Student: How does a minibinder hold on to a site where acidic and basic side chains crowd together on strands, next to threonines and a loop leucine? The target is a bacterial DUF2442 domain-containing protein.

Target sequence: MSTTADKVTKEKETVAVAVRAEGRTIIVELYDGRTVSFPADRYKILHKAKDHELKAVTLRAGGTALRWENLDEDLTVEGIVAGRFQL

Starting binder: NQFGSPDFIYIERVFKENFSEEERKGLFEDEKLRKRVKKELLDIFKDDPELKDKALMFFLYVIAMLQ

The predicted pose of the binder on its target:
């Protein structure tokens, strides 16, 4: 059985090495060399955030999650790459 | 169970022991509940940063599976 946890803990292709916000766009640089960007407003949890709060995004859990500390919100890098915007 | 390692099995047990089935099922739809459960779960592991990070990843996985 290939579990989602196994994919999260074993695959390097969904690990971020850097993250930043440019205005309301979040830009994620992946370990495999790809860059993925998304509009923060696609996420309900980020929609209400002020621009300076978005800018404070950091990497968490070895680059497998994004964190906005002043919002107390986290998103998985795997979910971002897969295009899951339902939060 | 999607997390097969001993640490994730332990985290899942702690999660099920500390939060009712009703609470666990409501995490996607109820923002206040989701924030409370996240904080309480992570606080259980506050003295072990590696377990705390794993608990965060487990929690986020649970939310993803409810969608």
């Amino acid at each position: 059985m290939s579990t989602t946890a196994d994919k999260v803990t074993k695959e390097k292709e969904t690990v971020a090495v850097a993250v930043r916000a440019e205005g309301r766009t979040i830009i994620v640089e992946l370990y495999d060399g790809r860059t993925v960007s998304f509009p923060a407003d696609r996420y309900k949890i980020l929609h209400k955030a002020k621009d300076h709060e978005l800018k404070a995004v950091t990497l968490r859990a070895g680059g497998t999650a994004l964190r906005w500390e002043n919002l107390d919100e986290d998103l998985t890098v795997e979910g971002i790459v897969a295009g899951r915007f339902q939060l | 169970n999607q997390f097969g390692s001993p640490d994730f099995i332990y985290i899942e047990r702690v999660f099920k022991e500390n939060f009712s089935e009703e609470e666990r099922k409501g995490l996607f739809e109820d923002e206040k509940l989701r924030k409370r459960v996240k904080k309480e779960l992570l606080d259980i592991f506050k003295d072990d940063p590696e377990l705390k990070d794993k608990a965060l990843m487990f929690f986020l996985y649970v939310i993803a599976m409810l969608q």

Tutor: It has to accommodate both kinds of charge, and repay the cost of stripping water from any polar group it covers. Every gain, loss or unchanged result here, like every structure, is computed rather than measured. Each design is compared with its parent, the best binder so far.

Student: What does D53L do, in the binder's fourth helix?

Tutor: Predicted binding is weaker. In the parent, D53 forms a salt bridge with target R60 and rests against target A61. Leucine cannot pair with arginine, which may explain the loss, though the mutant has no reliable modelled placement to confirm it.

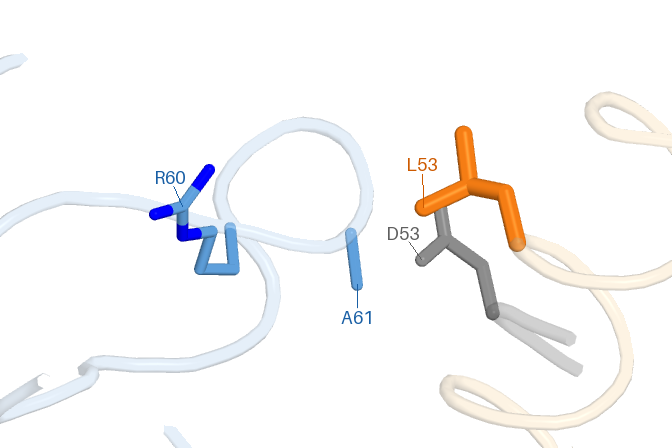
D53L beside target R60 and A61, with the old side chain gray, the new one orange and target residues blue. In every panel, a dashed line is a polar contact in that particular model; the text follows the consensus of the predictions, so the two can differ.

Student: And F28Y/Q67N, in the second helix and at the binder's tail?

Tutor: Predicted affinity increases, and this becomes the parent. Y28 keeps phenylalanine's contact with target L87 but leaves target Q86, to which the shorter N67 adds a hydrogen bond. The binder shifts, bringing its R34 against L87. Any of these changes could help, and neither mutation can be credited alone.

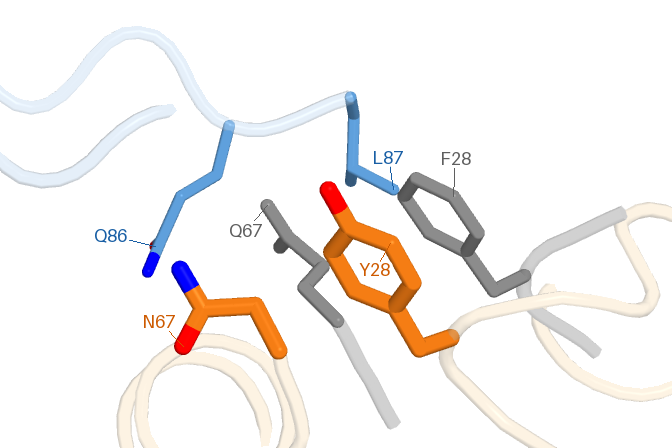
F28Y/Q67N with target Q86 and L87.

Student: How about F3D/L56I?

Tutor: The pair is predicted to destabilize the complex. Loop position 3 has no lasting target contact in either form. In helix 4, L56 lies against target R60 and D74, whereas isoleucine meets R67 and D74. The binder moves, its K35 losing a hydrogen bond to the target L71 backbone and its K38 a salt bridge to target D72. Isoleucine's branching near the backbone may fit less well.

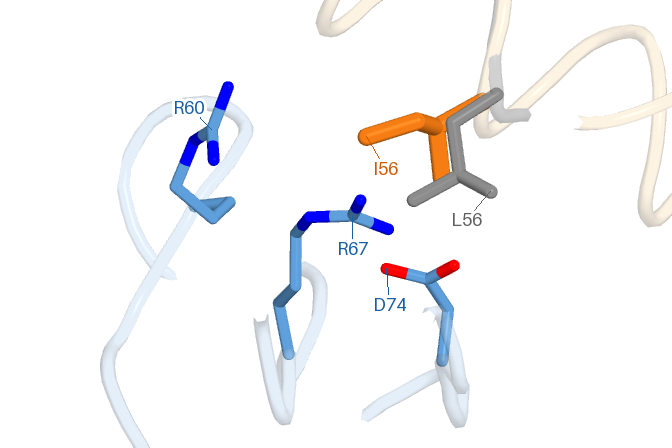
L56I with target R60, R67 and D74, the old binder overlaid on the new pose.

Student: What happens with K38Y, in helix 3?

Tutor: Predicted binding is much weaker. Although close to the positive target R67, K38 forms salt bridges with target D72 and D74 and hydrogen bonds to the D72 backbone. The tyrosine design finds no convincing pose, probably because a neutral ring cannot balance those acids.

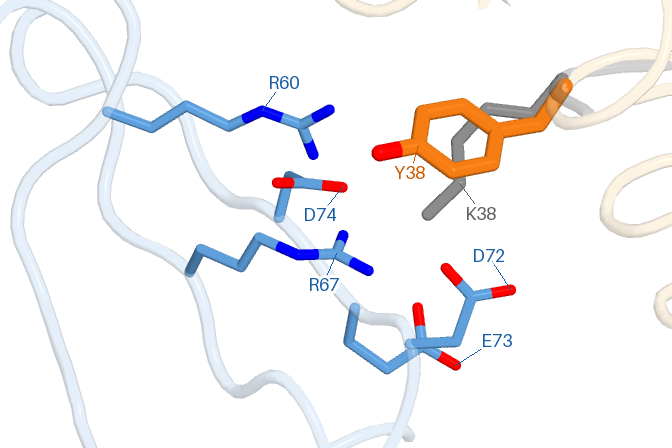
K38Y overlaid on the parent's pose, with target R60, R67, D72, E73 and D74.

Student: What about R34A/K38G/L60E?

Tutor: This is predicted to be severely damaging, and the binding geometry becomes uncertain. It removes the side chain touching target L87 from position 34, along with the lysine's salt bridges. It also puts an acid where L60, in helix 4, covers target D74 and T76. Repulsion from D74 is plausible, but the effects cannot be separated.

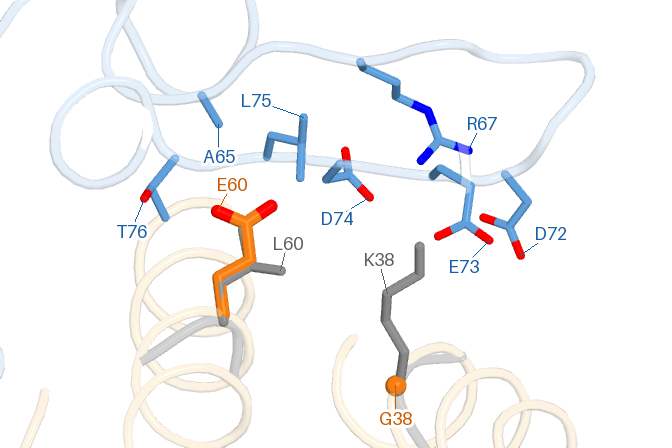
K38G and L60E on the parent's pose, with target A65, R67 and D72 through T76.

Student: And K38G/L56V?

Tutor: Predicted affinity decreases sharply, with no dependable pose. Glycine offers nothing to target D72 and D74, and valine has less reach than leucine toward target R60 and D74. Both are also poorer helix formers, so the binder's own structure may suffer.

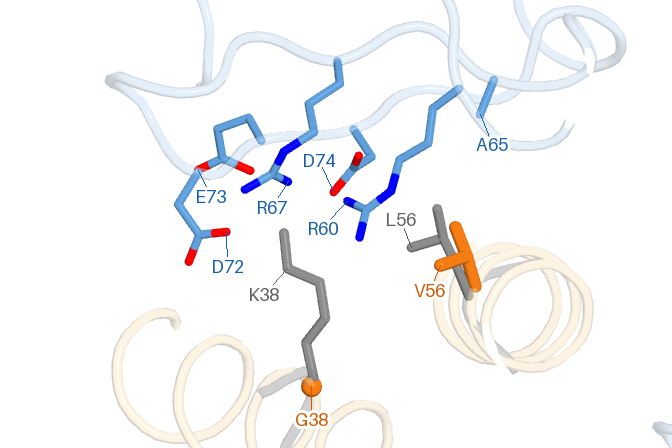
K38G/L56V on the parent's pose, with target R60, A65, R67 and D72 through D74.

Student: How does M57D/Y61L/N67Q fare?

Tutor: It is expected to reduce affinity. In helix 4, M57 lies across target A61, T64 and T76. Aspartate leaves the threonines for a salt bridge with target R60 and a hydrogen bond to the A61 backbone. The binder sits differently, with L61 only grazing the target and Q67 meeting target E78 and R84 instead of Q86. New polar contacts need not make up for the arrangement they replace.

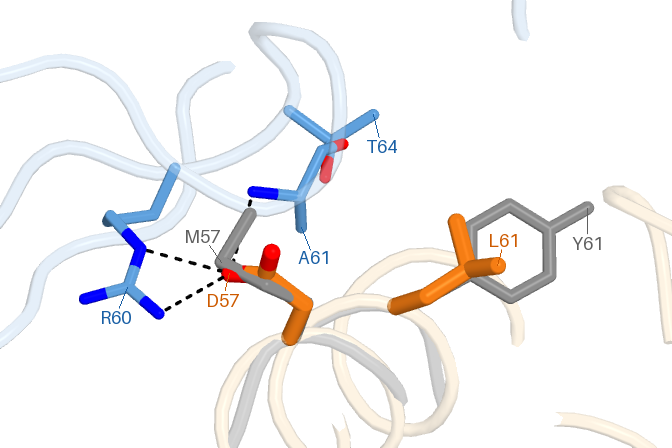
M57D and Y61L with target R60, A61 and T64, the old binder overlaid on the new pose.

Student: What does Y61N do, in helix 4?

Tutor: It is predicted to stabilize the complex, and it is carried forward. Tyrosine only brushes target K7, and asparagine makes no persistent contact, so the contacts do not explain the gain. Perhaps a large ring at the rim is a liability when it has little to rest on.

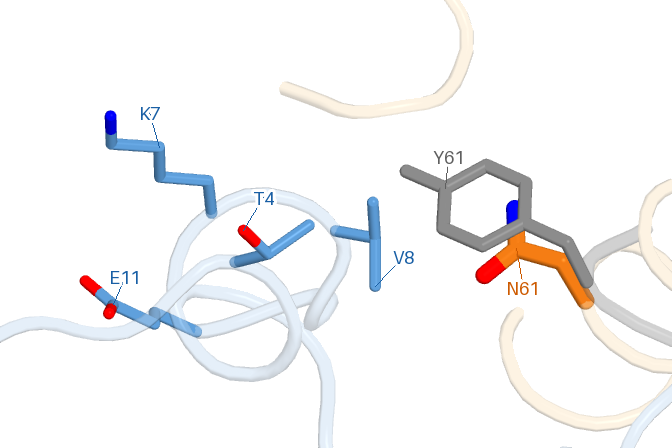
Y61N with target T4, K7, V8 and E11.

Student: And Y28I on that parent?

Tutor: Predicted affinity decreases. Both side chains touch target L87, although the binder shifts. Exchanging a flat ring for a branched chain may alter the seating, but no lost contact accounts for the result.

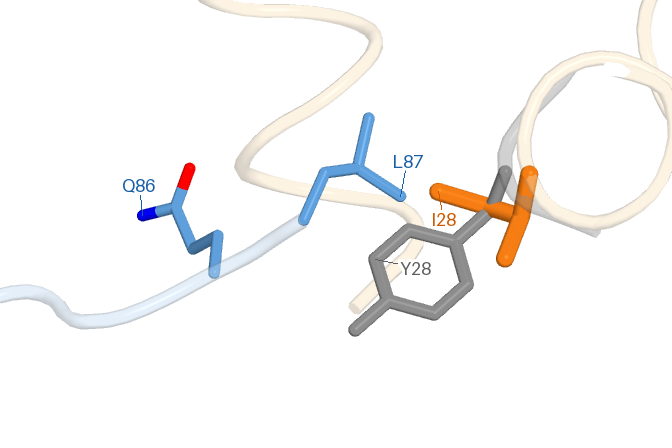
Y28I with target Q86 and L87.

Student: What about Y28L/M57T?

Tutor: Weaker binding is predicted. The pose shifts, L28 meets target Q86 instead of L87, and T57 merely skims target A61 and T64. Methionine spans target T64 and T76, so threonine may be too short, though either mutation could be responsible.

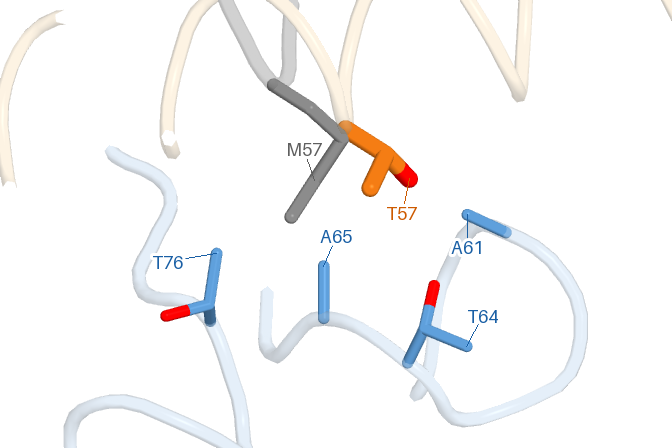
M57T with target A61, T64, A65 and T76.

Student: And Y28L/M57D?

Tutor: That is expected to reduce affinity greatly. The binder adopts a different pose, with L28 holding no steady contact. D57 again pairs with target R60 and bonds to the target A61 backbone, abandoning the threonines. The only difference from the previous design is at position 57, suggesting that aspartate suits it even less than threonine.

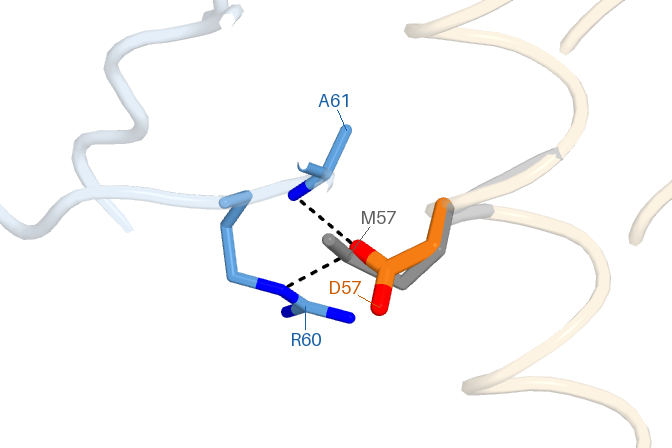
M57D with target R60 and A61, the old binder overlaid on the new pose.

Student: What does M57K do alone?

Tutor: It is predicted to be damaging. Lysine gives up target T64 and T76 for a salt bridge with target E13. Binder Q2 gains a hydrogen bond to target E78, and binder L60 reaches target L75, apparently without compensating. Threonines carry methyl groups, and covering them with an uncharged, flexible chain seems to be worth more.

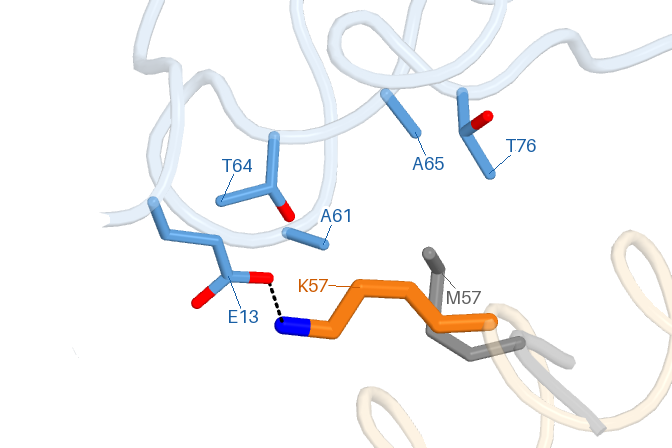
M57K with target E13, A61, T64, A65 and T76.

Student: How about Q2S/K38R?

Tutor: The pair is predicted to be tolerated, with little change, so the parent stays. Position 2 has no regular partner either way. R38 keeps the salt bridge to target D74, loses the bonds to target D72 and lies near target R60 and R67. Binder L56 loses its packing, while binder K35 and M57 gain some on target D72 and A61. A positive charge facing D74 may be what matters most at 38.

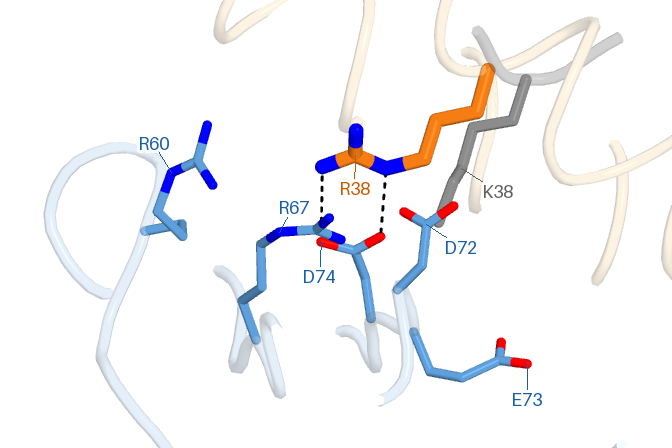
K38R with target R60, R67, D72, E73 and D74.

Student: And Q2F, in the binder's opening loop?

Tutor: Predicted binding is far weaker. The binder shifts, yet neither glutamine nor phenylalanine consistently touches the target. The contacts leave this large loss unexplained.

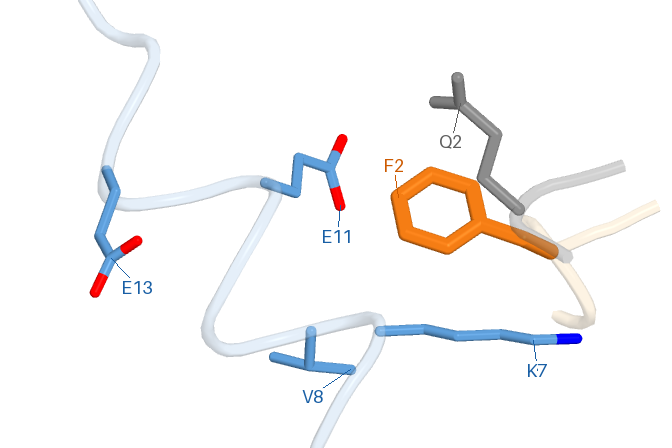
Q2F with target K7, V8, E11 and E13.

Student: What comes of E31M/L56K?

Tutor: It is predicted to destabilize the complex severely, leaving no trustworthy pose. In helix 3, E31 sits near target E73, so methionine might relieve repulsion. But lysine introduces a positive charge where L56 rests on target R60 as well as D74. That could repel the arginine, although this design isolates neither mutation.

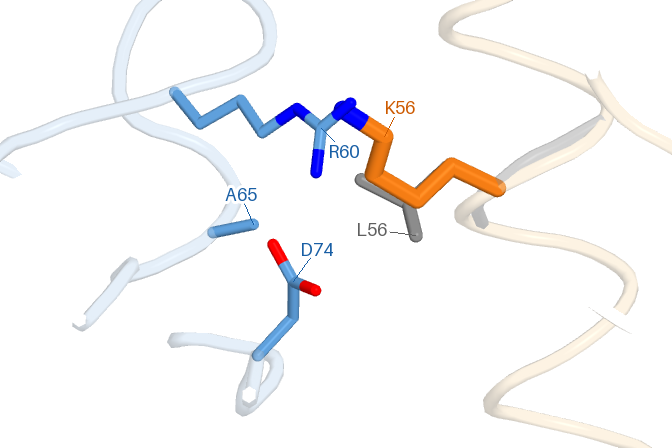
L56K on the parent's pose, with target R60, A65 and D74.

Student: What about E12G/Y28I/N67Q?

Tutor: This combination is expected to enhance affinity, and it becomes the parent. In the outgoing parent, N67 only grazes target Q86. The longer Q67 lies against target Q86 and L87 and hydrogen bonds to the L87 backbone. I28 stays on L87, binder K35 adds packing on target D72, and position 12, in helix 1, makes no sustained contact. Since Y28I alone is unfavorable, its companions appear to offset or change its effect.

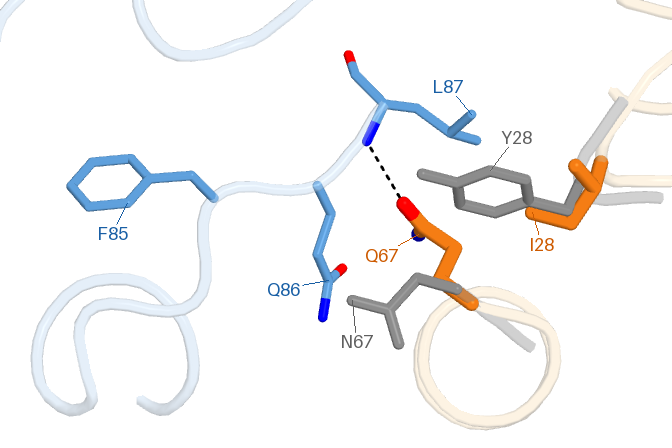
N67Q and Y28I with target F85, Q86 and L87.

Student: How does R34K/K38T fare?

Tutor: Predicted affinity decreases steeply, and the binder cannot be placed with confidence. K34 keeps the charge but may not reproduce arginine's fit against target L87. Threonine cannot form the salt bridges of K38 with target D72 and D74, consistent with the other designs lacking a positive charge there.

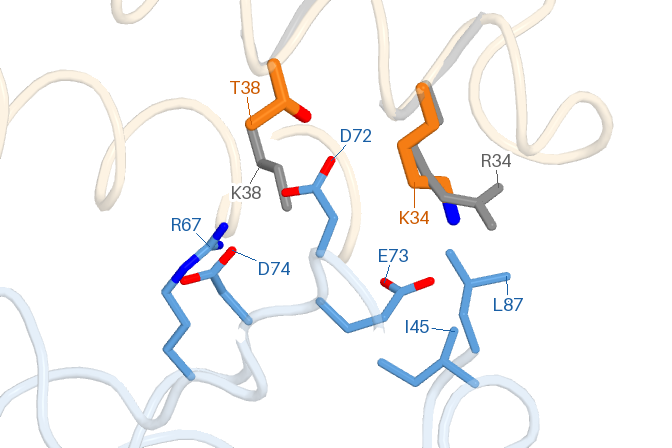
R34K/K38T on the parent's pose, with target I45, R67, D72 through D74 and L87.

Student: And E31D/R34Y?

Tutor: Much weaker binding is predicted. In this parent, E31 has a salt bridge with target K48, which the shorter aspartate loses. Y34 leaves target L87 and only skims target E73 and D74. As the binder shifts, its I28 also leaves L87, its K35 stops packing on target D72, and its K38 loses the D72 salt bridge. The disturbance seems to spread well beyond the mutated positions.

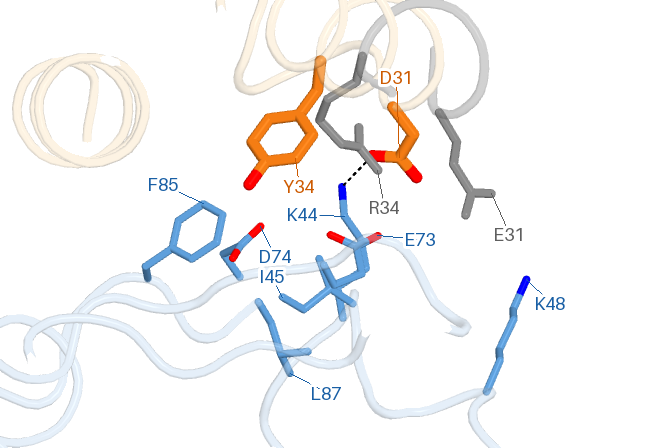
E31D/R34Y with target K44, I45, K48, E73, D74, F85 and L87.

Student: Which design is best overall?

Tutor: The one produced by E12G/Y28I/N67Q, which differs from the start by E12G/F28I/Y61N. Its predicted binding is far stronger than the start's, and its interface is modelled with confidence.

Its sequence: NQFGSPDFIYIGRVFKENFSEEERKGLIEDEKLRKRVKKELLDIFKDDPELKDKALMFFLNVIAMLQ

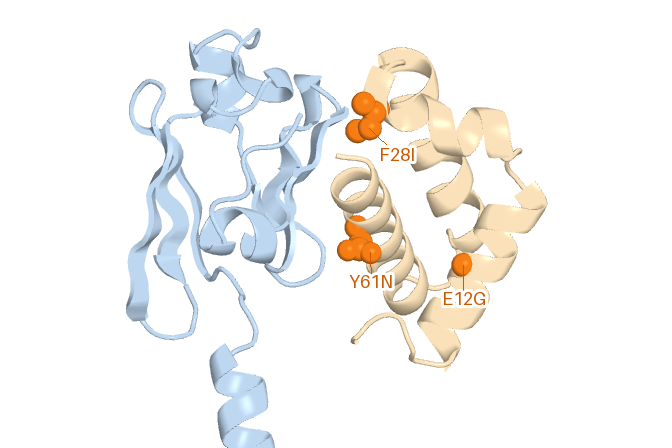
The whole final complex, with the target pale blue, the binder pale orange and side chains that differ from the start as orange spheres.

Student: So what does this target want from a binder?

Tutor: The predictions favor positive charges on helix 3 facing the target's acidic strand: binder K35 at E73, and binder K38 at D72 and D74. Arginine appears acceptable at 38, while every design with a neutral residue there does far worse.

On helix 4, they favor nonpolar side chains, even over polar partners: L56 on target R60 and D74, M57 on target T64 and T76, and L60 on target D74 and T76. Designs that shorten or charge these positions lose ground, even when a new salt bridge appears. Aspartate is preferred to leucine at 53, although its bridge to target R60 is absent from the best design.

Around target L87, the favored arrangement gathers binder I28, R34, I63 and Q67, with the glutamine bonding to the backbone, while binder E31 pairs with target K48. Choices at 28 and 67 are best judged in combination. Away from the main contacts, the predictions prefer asparagine to tyrosine at binder position 61 and argue against phenylalanine at position 2.